User: The target is a DUF2267 domain-containing protein from Actinomycetota, or possibly one domain of it.

Target sequence: MGVDPSVNTRLYPYLTSLGDKVVAACPGRTADVIAHAIRGALGLPSPDIADLSAAESIVHMIAEQFVIDVHGVTEEQFASLKNHFDEPQIVAMLFRMALTDGLGKLEKVA

Starting binder, a 93-residue miniprotein: NSEDKDLKKALEEILKALEEFFDAAIDEGAPPEVIKVVFDFAKDALKYIHYKLFGRNGEGSEEKKKIVEEAIEKLEKLYEKALKRFKEKEKKQ

Backbone model:
């Protein structure tokens, strides 16, 4: 009934470009950590990630909560995030989470 | 201050990337529903940052809240512009 997969295919290079610009603002390998958490939760192919640092573990935990229910991210989790990252980095990571979540869900409808 | 400038720069870079995505989607003939989905997620992310990261009056500065509010307004204008461009392109074809 739907032909929505062709939309993702035609736009994939442009969505990749958008993601690359947001990834450049994300510190270290946090964009891959976010993809591992969110795409893994959605049952999609995700990057392999091993040996998470304390900072990366907080990002992973928040990303997992983000895909389930973003309003469930606690004040304690945000305080931990602020201890490891500055505001521009946090903004970039939250945007990366939203983008990864939205694109993953579009991918699944296909 | 320098922290506010850094926040504003980060949001401007994200908005520029979103504008480039909207332009590309229109050029490739994507249906407007794709643009709307990305717009909705970006707007929700900015609203979440406004509420959670900066809070009411206590957790952040009023200046940072205004910077995020301005980013939301810019995003809405980018979306309106994209829809206009979509209609103009569809009419020519």
């Amino acid at each position: 009934m739907g032909v929505d997969p062709s939309v993702n295919t035609r736009l994939y290079p442009y969505l990749t470009s958008l993601g690359d610009k947001v990834v450049a603002a994300c510190p270290g390998r946090t964009a891959d950590v976010i993809a591992h958490a969110i795409r893994g939760a959605l049952g999609l192919p995700s990057p392999d990630i091993a040996d998470l640092s304390a900072a990366e573990s907080i990002v992973h935990m928040i990303a997992e909560q983000f895909v389930i229910d973003v309003h469930g991210v606690t004040e304690e989790q945000f305080a931990s995030l602020k201890n490891h990252f500055d505001e521009p980095q946090i903004v970039a990571m939250l945007f990366r989470m939203a983008l990864t979540d939205g694109l993953g869900k579009l991918e699944k409808v296909a | 201050n320098s922290e506010d400038k850094d926040l504003k720069k980060a949001l401007e870079e994200i908005l520029k990337a979103l504008e480039e995505f909207f332009d590309a989607a229109i050029d490739e003939g994507a249906p407007p529903e794709v643009i709307k989905v990305v717009f909705d997620f970006a707007k929700d992310a900015l609203k979440y940052i406004h509420y959670k990261l900066f809070g009411r009056n206590g957790e952040g500065s009023e200046e940072k809240k205004k910077i995020v509010e301005e980013a939301i307004e810019k995003l809405e204008k980018l979306y309106e512009k994209a829809l206009k461009r979509f209609k103009e392109k569809e009419k020519k074809q």

What is the site like?

Advisor: It is mostly helical, with hydrophobic target residues such as L11, L18, F78, V91 and F95 alongside charged ones such as K21 and E87. The binder meets it mainly with helices 1 and 2. All structures and outcomes here are computed, not measured. Each round makes substitutions in the parent, the best design so far, and is compared with it.

User: Binder V34, in helix 2, grazes target L11. What is the expected outcome of V34Y?

Advisor: Binding is likely comparable, so the parent stays. The tyrosine reaches target V3, L11 and L106, suggesting there is room here but little reward for an aromatic ring.

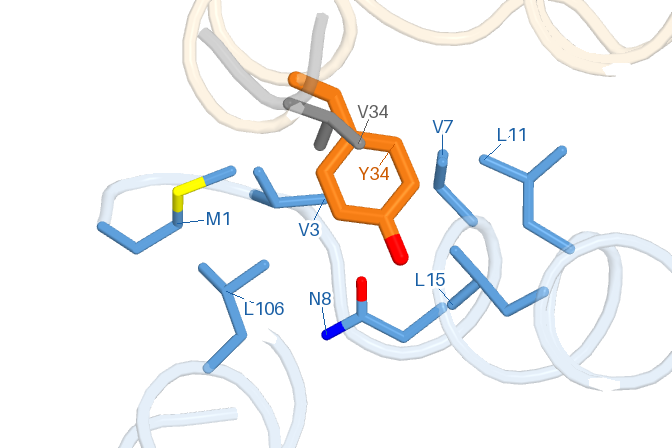
V34Y near target V3, L11 and L106, with the old side chain gray, the new one orange and target residues blue. In every panel, a dashed line is a polar contact in that particular model; some don't hold up in repeat predictions, and the text doesn't count them.

User: In helix 1, binder D6 brushes target P88 and A24 rests on target Y14. Is D6R with A24G worth pursuing?

Advisor: Yes, it is predicted to bind better and becomes the parent. R6 lies against target P88 and forms a salt bridge with D86, while G24 only skims Y14. A positive charge plausibly suits this acidic stretch, though neither substitution is tested alone.

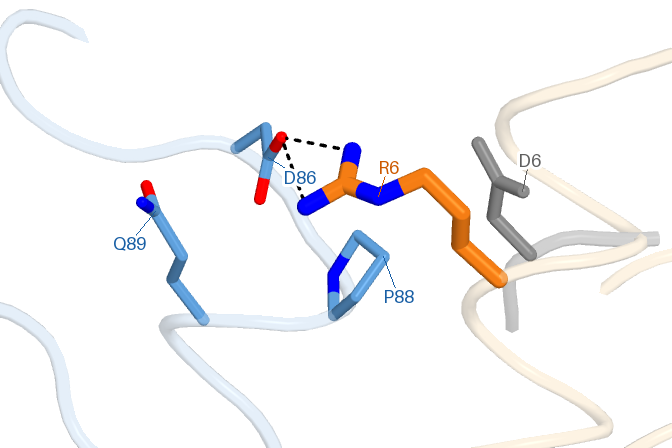
D6R with target D86, P88 and Q89.

User: Binder V34 now sits against target L11, and F54, in helix 2, against target E87. Does V34M with F54V strengthen or weaken the complex?

Advisor: It is predicted to strengthen it, and both carry forward. M34 keeps the contact with target L11, while V54 has no lasting contact. Flexible methionine may fit better, or the ring may have been a poor neighbour for a glutamate; the contacts don't settle it.

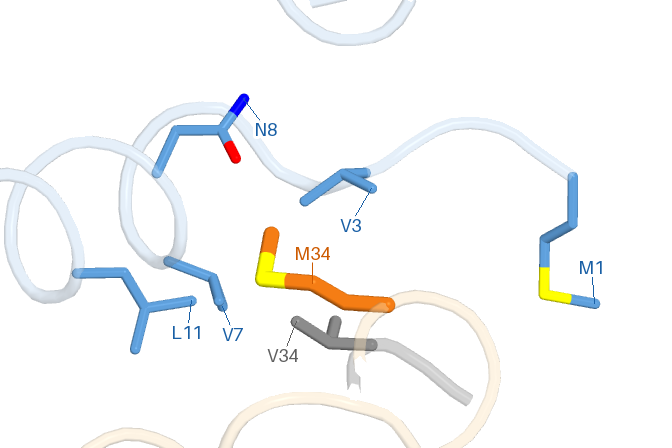
V34M with target V3, V7 and L11.

User: Binder G24 skims target Y14, and L53, in helix 2, touches target F78 and E87. How would binding shift with G24V and L53I?

Advisor: It would likely weaken greatly, so both are dropped. V24 meets target Y14 and I53 adds V91, so extra contact is no guarantee. Both residues branch at the beta carbon, which may fit these helical positions poorly.

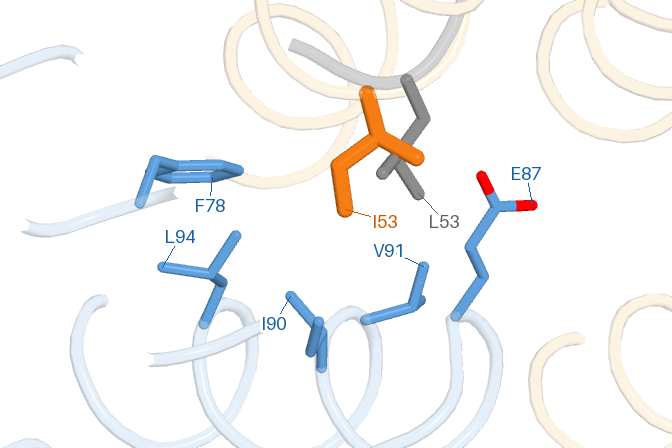
L53I with target F78, E87, I90, V91 and L94.

User: Binder L18, in helix 1, lies against target L18 and F95, and the loop residue A30 against target L11. What is expected from L18K with A30D?

Advisor: Binding is likely severely impaired, and the parent stays. No reliable bound arrangement emerges. Both substitutions put charges against hydrophobic surface, where shedding water is probably costly.

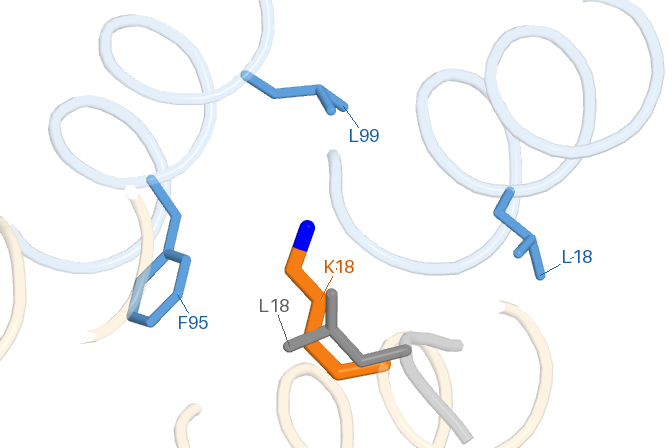
L18K with target L18, F95 and L99.

User: Binder A17, in helix 1, touches target K21. Is A17E worth pursuing?

Advisor: No, it is predicted to bind worse and is dropped. E17 touches target K21 without forming a salt bridge, and binder E20 loses its bridge to that lysine. The larger side chain may disturb the existing pair.

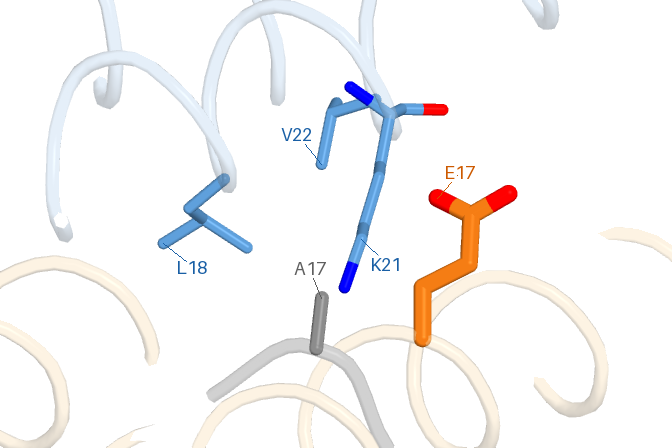
A17E with target L18, K21 and V22.

User: Binder E28, in helix 1, touches target Y14 and has a backbone hydrogen bond to R10. Binder I49, in helix 2, sits on target V91 and L94. Do E28W and I49Y strengthen or weaken the complex?

Advisor: They weaken it sharply in the prediction, and neither is kept. The complex cannot be placed with confidence. A tyrosine may be too large for the hydrophobic centre, though the tryptophan could also be responsible.

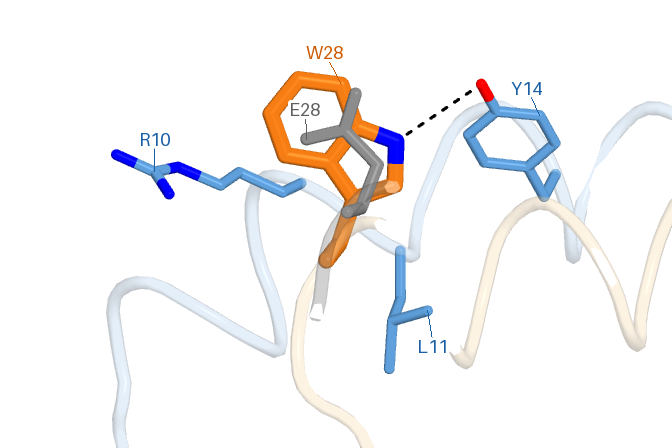
E28W with target R10, L11 and Y14.

User: Binder F41, in helix 2, covers target A98, L99 and G102. How would binding shift with F41I?

Advisor: It would probably strengthen, giving a new parent. I41 touches the same residues, and this substitution comes alone, so the gain is its own. A compact aliphatic side chain may sit more snugly on this target helix than a ring.

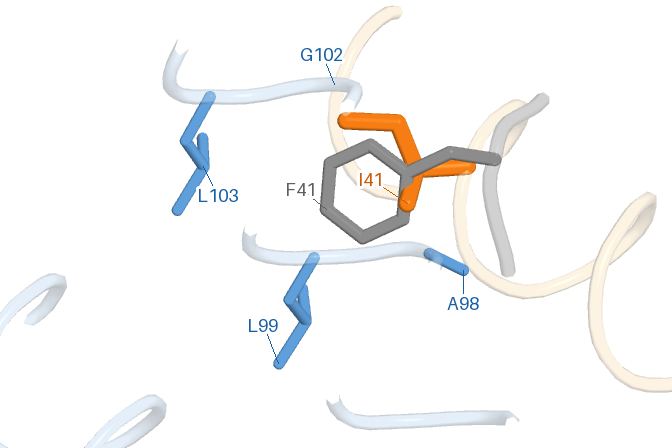
F41I with target A98, L99, G102 and L103.

User: Binder D44 and Y51, both in helix 2, make no lasting target contact. What is expected from D44R with Y51F?

Advisor: Binding is likely improved, and both carry forward. R44 lies against target F66, hydrogen-bonds to its backbone and forms a salt bridge with D101. F51 stays clear of the target. The arginine's reach and charge are the likelier explanation, but it is not tested alone.

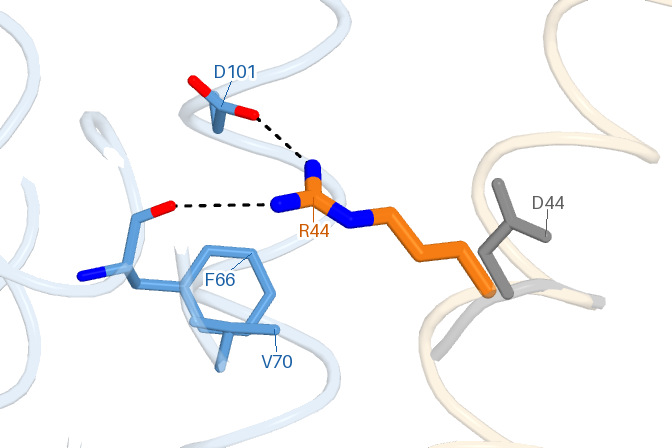
D44R with target F66, V70 and D101.

User: Binder I14, in helix 1, rests on target F95, while the loop residue G55 has no stable contact. Is I14Q with G55R worth pursuing?

Advisor: No, predicted binding is worse, so the parent stays. Q14 still meets target F95, and R55 finds no partner. A polar amide may suit that ring poorly, or the loop may need its glycine.

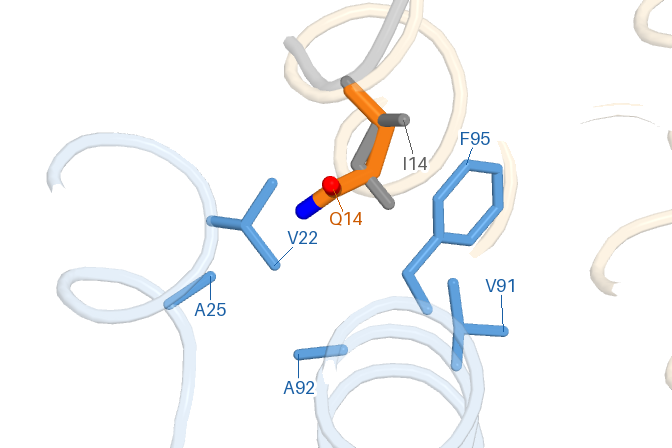
I14Q with target V22, V91, A92 and F95.

User: Binder V37, in helix 2, just reaches target L106, and G55 is away from the target. Does V37M with G55R strengthen or weaken the complex?

Advisor: It is expected to weaken it greatly, and is dropped. M37 contacts target M1 and L106, R55 stays unengaged, and binder R44 loses its hydrogen bond to target F66. The longer side chain may shift helix 2.

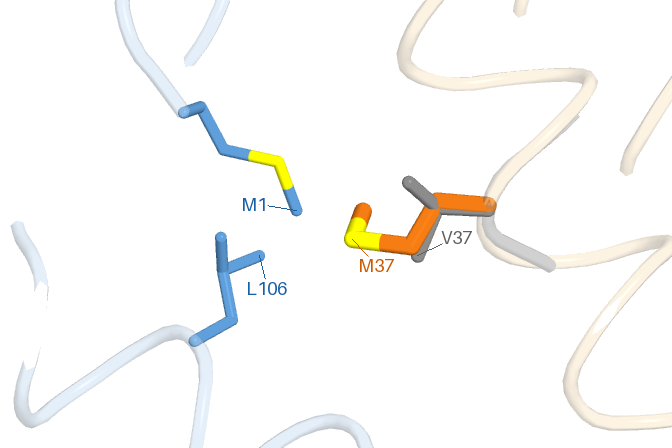
V37M with target M1 and L106.

User: Binder E28 touches target Y14, and L46, in helix 2, touches target F95. How would binding shift with E28R and L46Q?

Advisor: It would likely weaken, so neither is kept. R28 gains a hydrogen bond to target Y14, and Q46 stays against F95. The cost could come from a polar group on that ring, or from a positive charge near target R10.

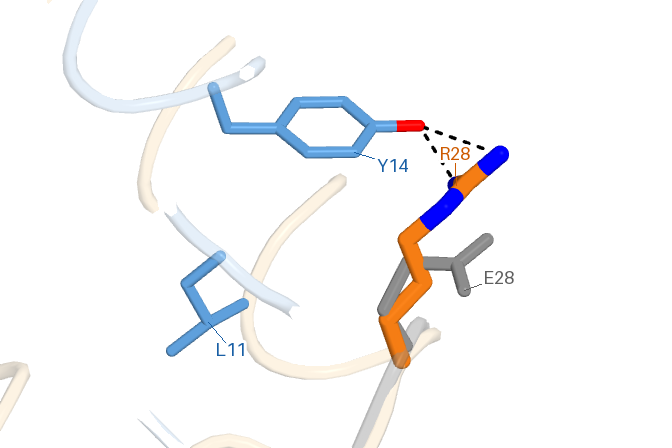
E28R with target L11 and Y14.

User: Binder A42 and A45, in helix 2, both sit on target F95. What is expected from A42L with A45S?

Advisor: Binding is likely far poorer, and the parent stays. Both still touch target F95, and L42 adds L99. However, binder L18 loses target L18, and binder R44 loses target F66. Leucine may wedge the helices apart, while serine brings a hydroxyl into nonpolar surroundings.

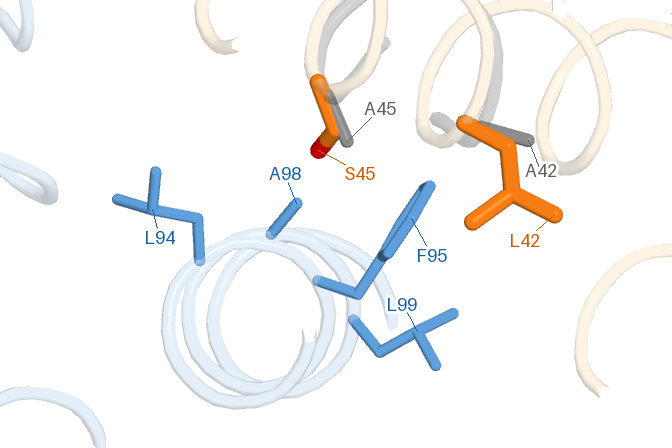
A42L and A45S with target L94, F95, A98 and L99.

User: Binder L53 touches target F78 and E87, while E62, in helix 3, has no lasting contact. Is L53F with E62R worth pursuing?

Advisor: Yes, it is predicted to bind better and becomes the parent. F53 keeps those contacts and adds target I90 and V91, while R62 remains off the interface. The ring probably fills this patch better than leucine or isoleucine, although a charge effect from R62 cannot be excluded.

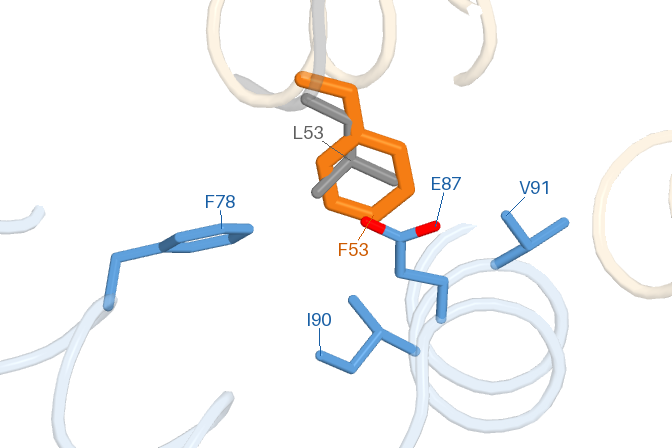
L53F with target F78, E87, I90 and V91.

User: Binder K52, in helix 2, lies along target F78, and G55 makes no firm contact. Does K52L with G55R strengthen or weaken the complex?

Advisor: It weakens it in the prediction, and both are dropped. L52 touches target V73, F78 and L94, with R55 again unpaired. Lysine bridges to target E75 in some of the models, so its charge may matter, or the loop substitution may be the cause.

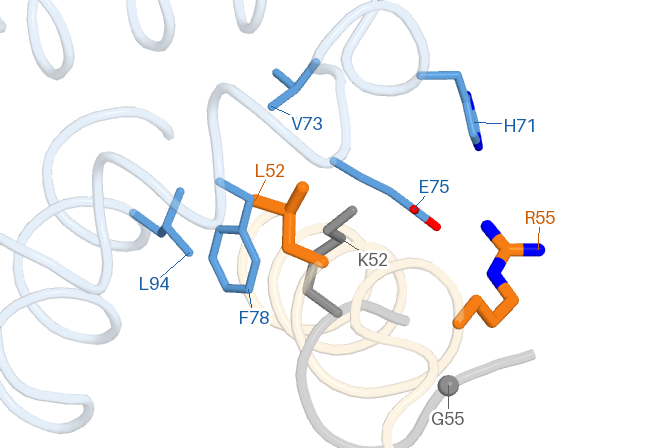
K52L and G55R with target H71, V73, E75, F78 and L94.

User: Binder G55 and G58 are loop residues without stable target contacts. How would binding shift with G55R and G58T?

Advisor: It would likely weaken, so the parent stays. Neither new residue engages the target, so contacts don't explain the loss. Glycine permits backbone angles this loop may need. Every variant containing G55R fares worse, but it never appears alone.

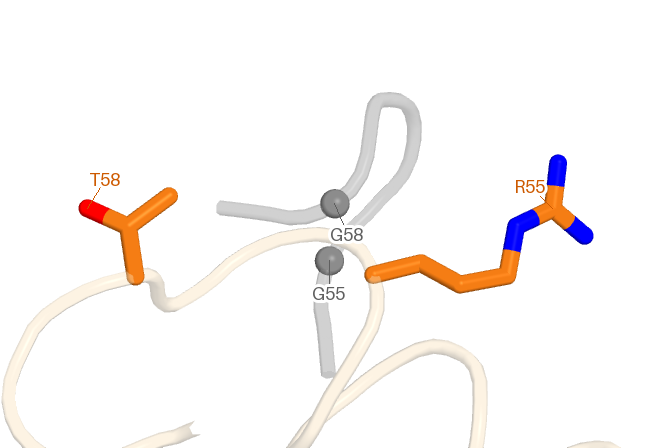
G55R and G58T, with no target residue close enough to be drawn.

User: Which design is best overall?

Advisor: The one carrying D6R, A24G, V34M, F41I, D44R, Y51F, L53F, F54V and E62R. It is predicted to bind far better than the start, with a confidently modelled interface.

Final sequence: NSEDKRLKKALEEILKALEEFFDGAIDEGAPPEMIKVVFDIAKRALKYIHFKFVGRNGEGSREKKKIVEEAIEKLEKLYEKALKRFKEKEKKQ

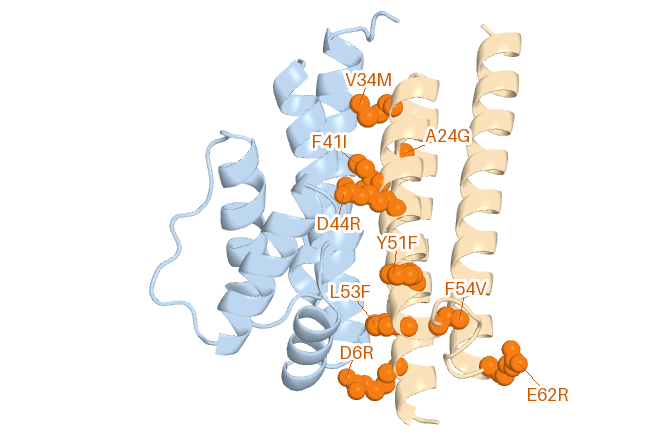
The whole final complex, with the target pale blue, the binder pale orange and side chains that differ from the start as orange spheres.

User: What does this target want from a binder?

Advisor: The predictions favor a closely fitted hydrophobic centre. Binder I14, A45, L46 and I49 surround target F95, with A42 kept small, and binder L18 and F21 cover target L18. They favor a compact aliphatic residue at binder position 41, against target A98, L99 and G102, and aromatics at 48 and 53, near target F78. Binder A30 and M34 supply nonpolar cover for target L11.

Around the edge, the favored design pairs opposite charges: binder E20 with target K21, E28 with R10, R44 with D101, and K64 with E87.

The predictions argue against glutamate at binder position 17. More tentatively, since these substitutions come in pairs, they argue against polar groups in the centre, added bulk at 37, 42 or 49, beta branching at 24 or 53, and replacing the loop glycines.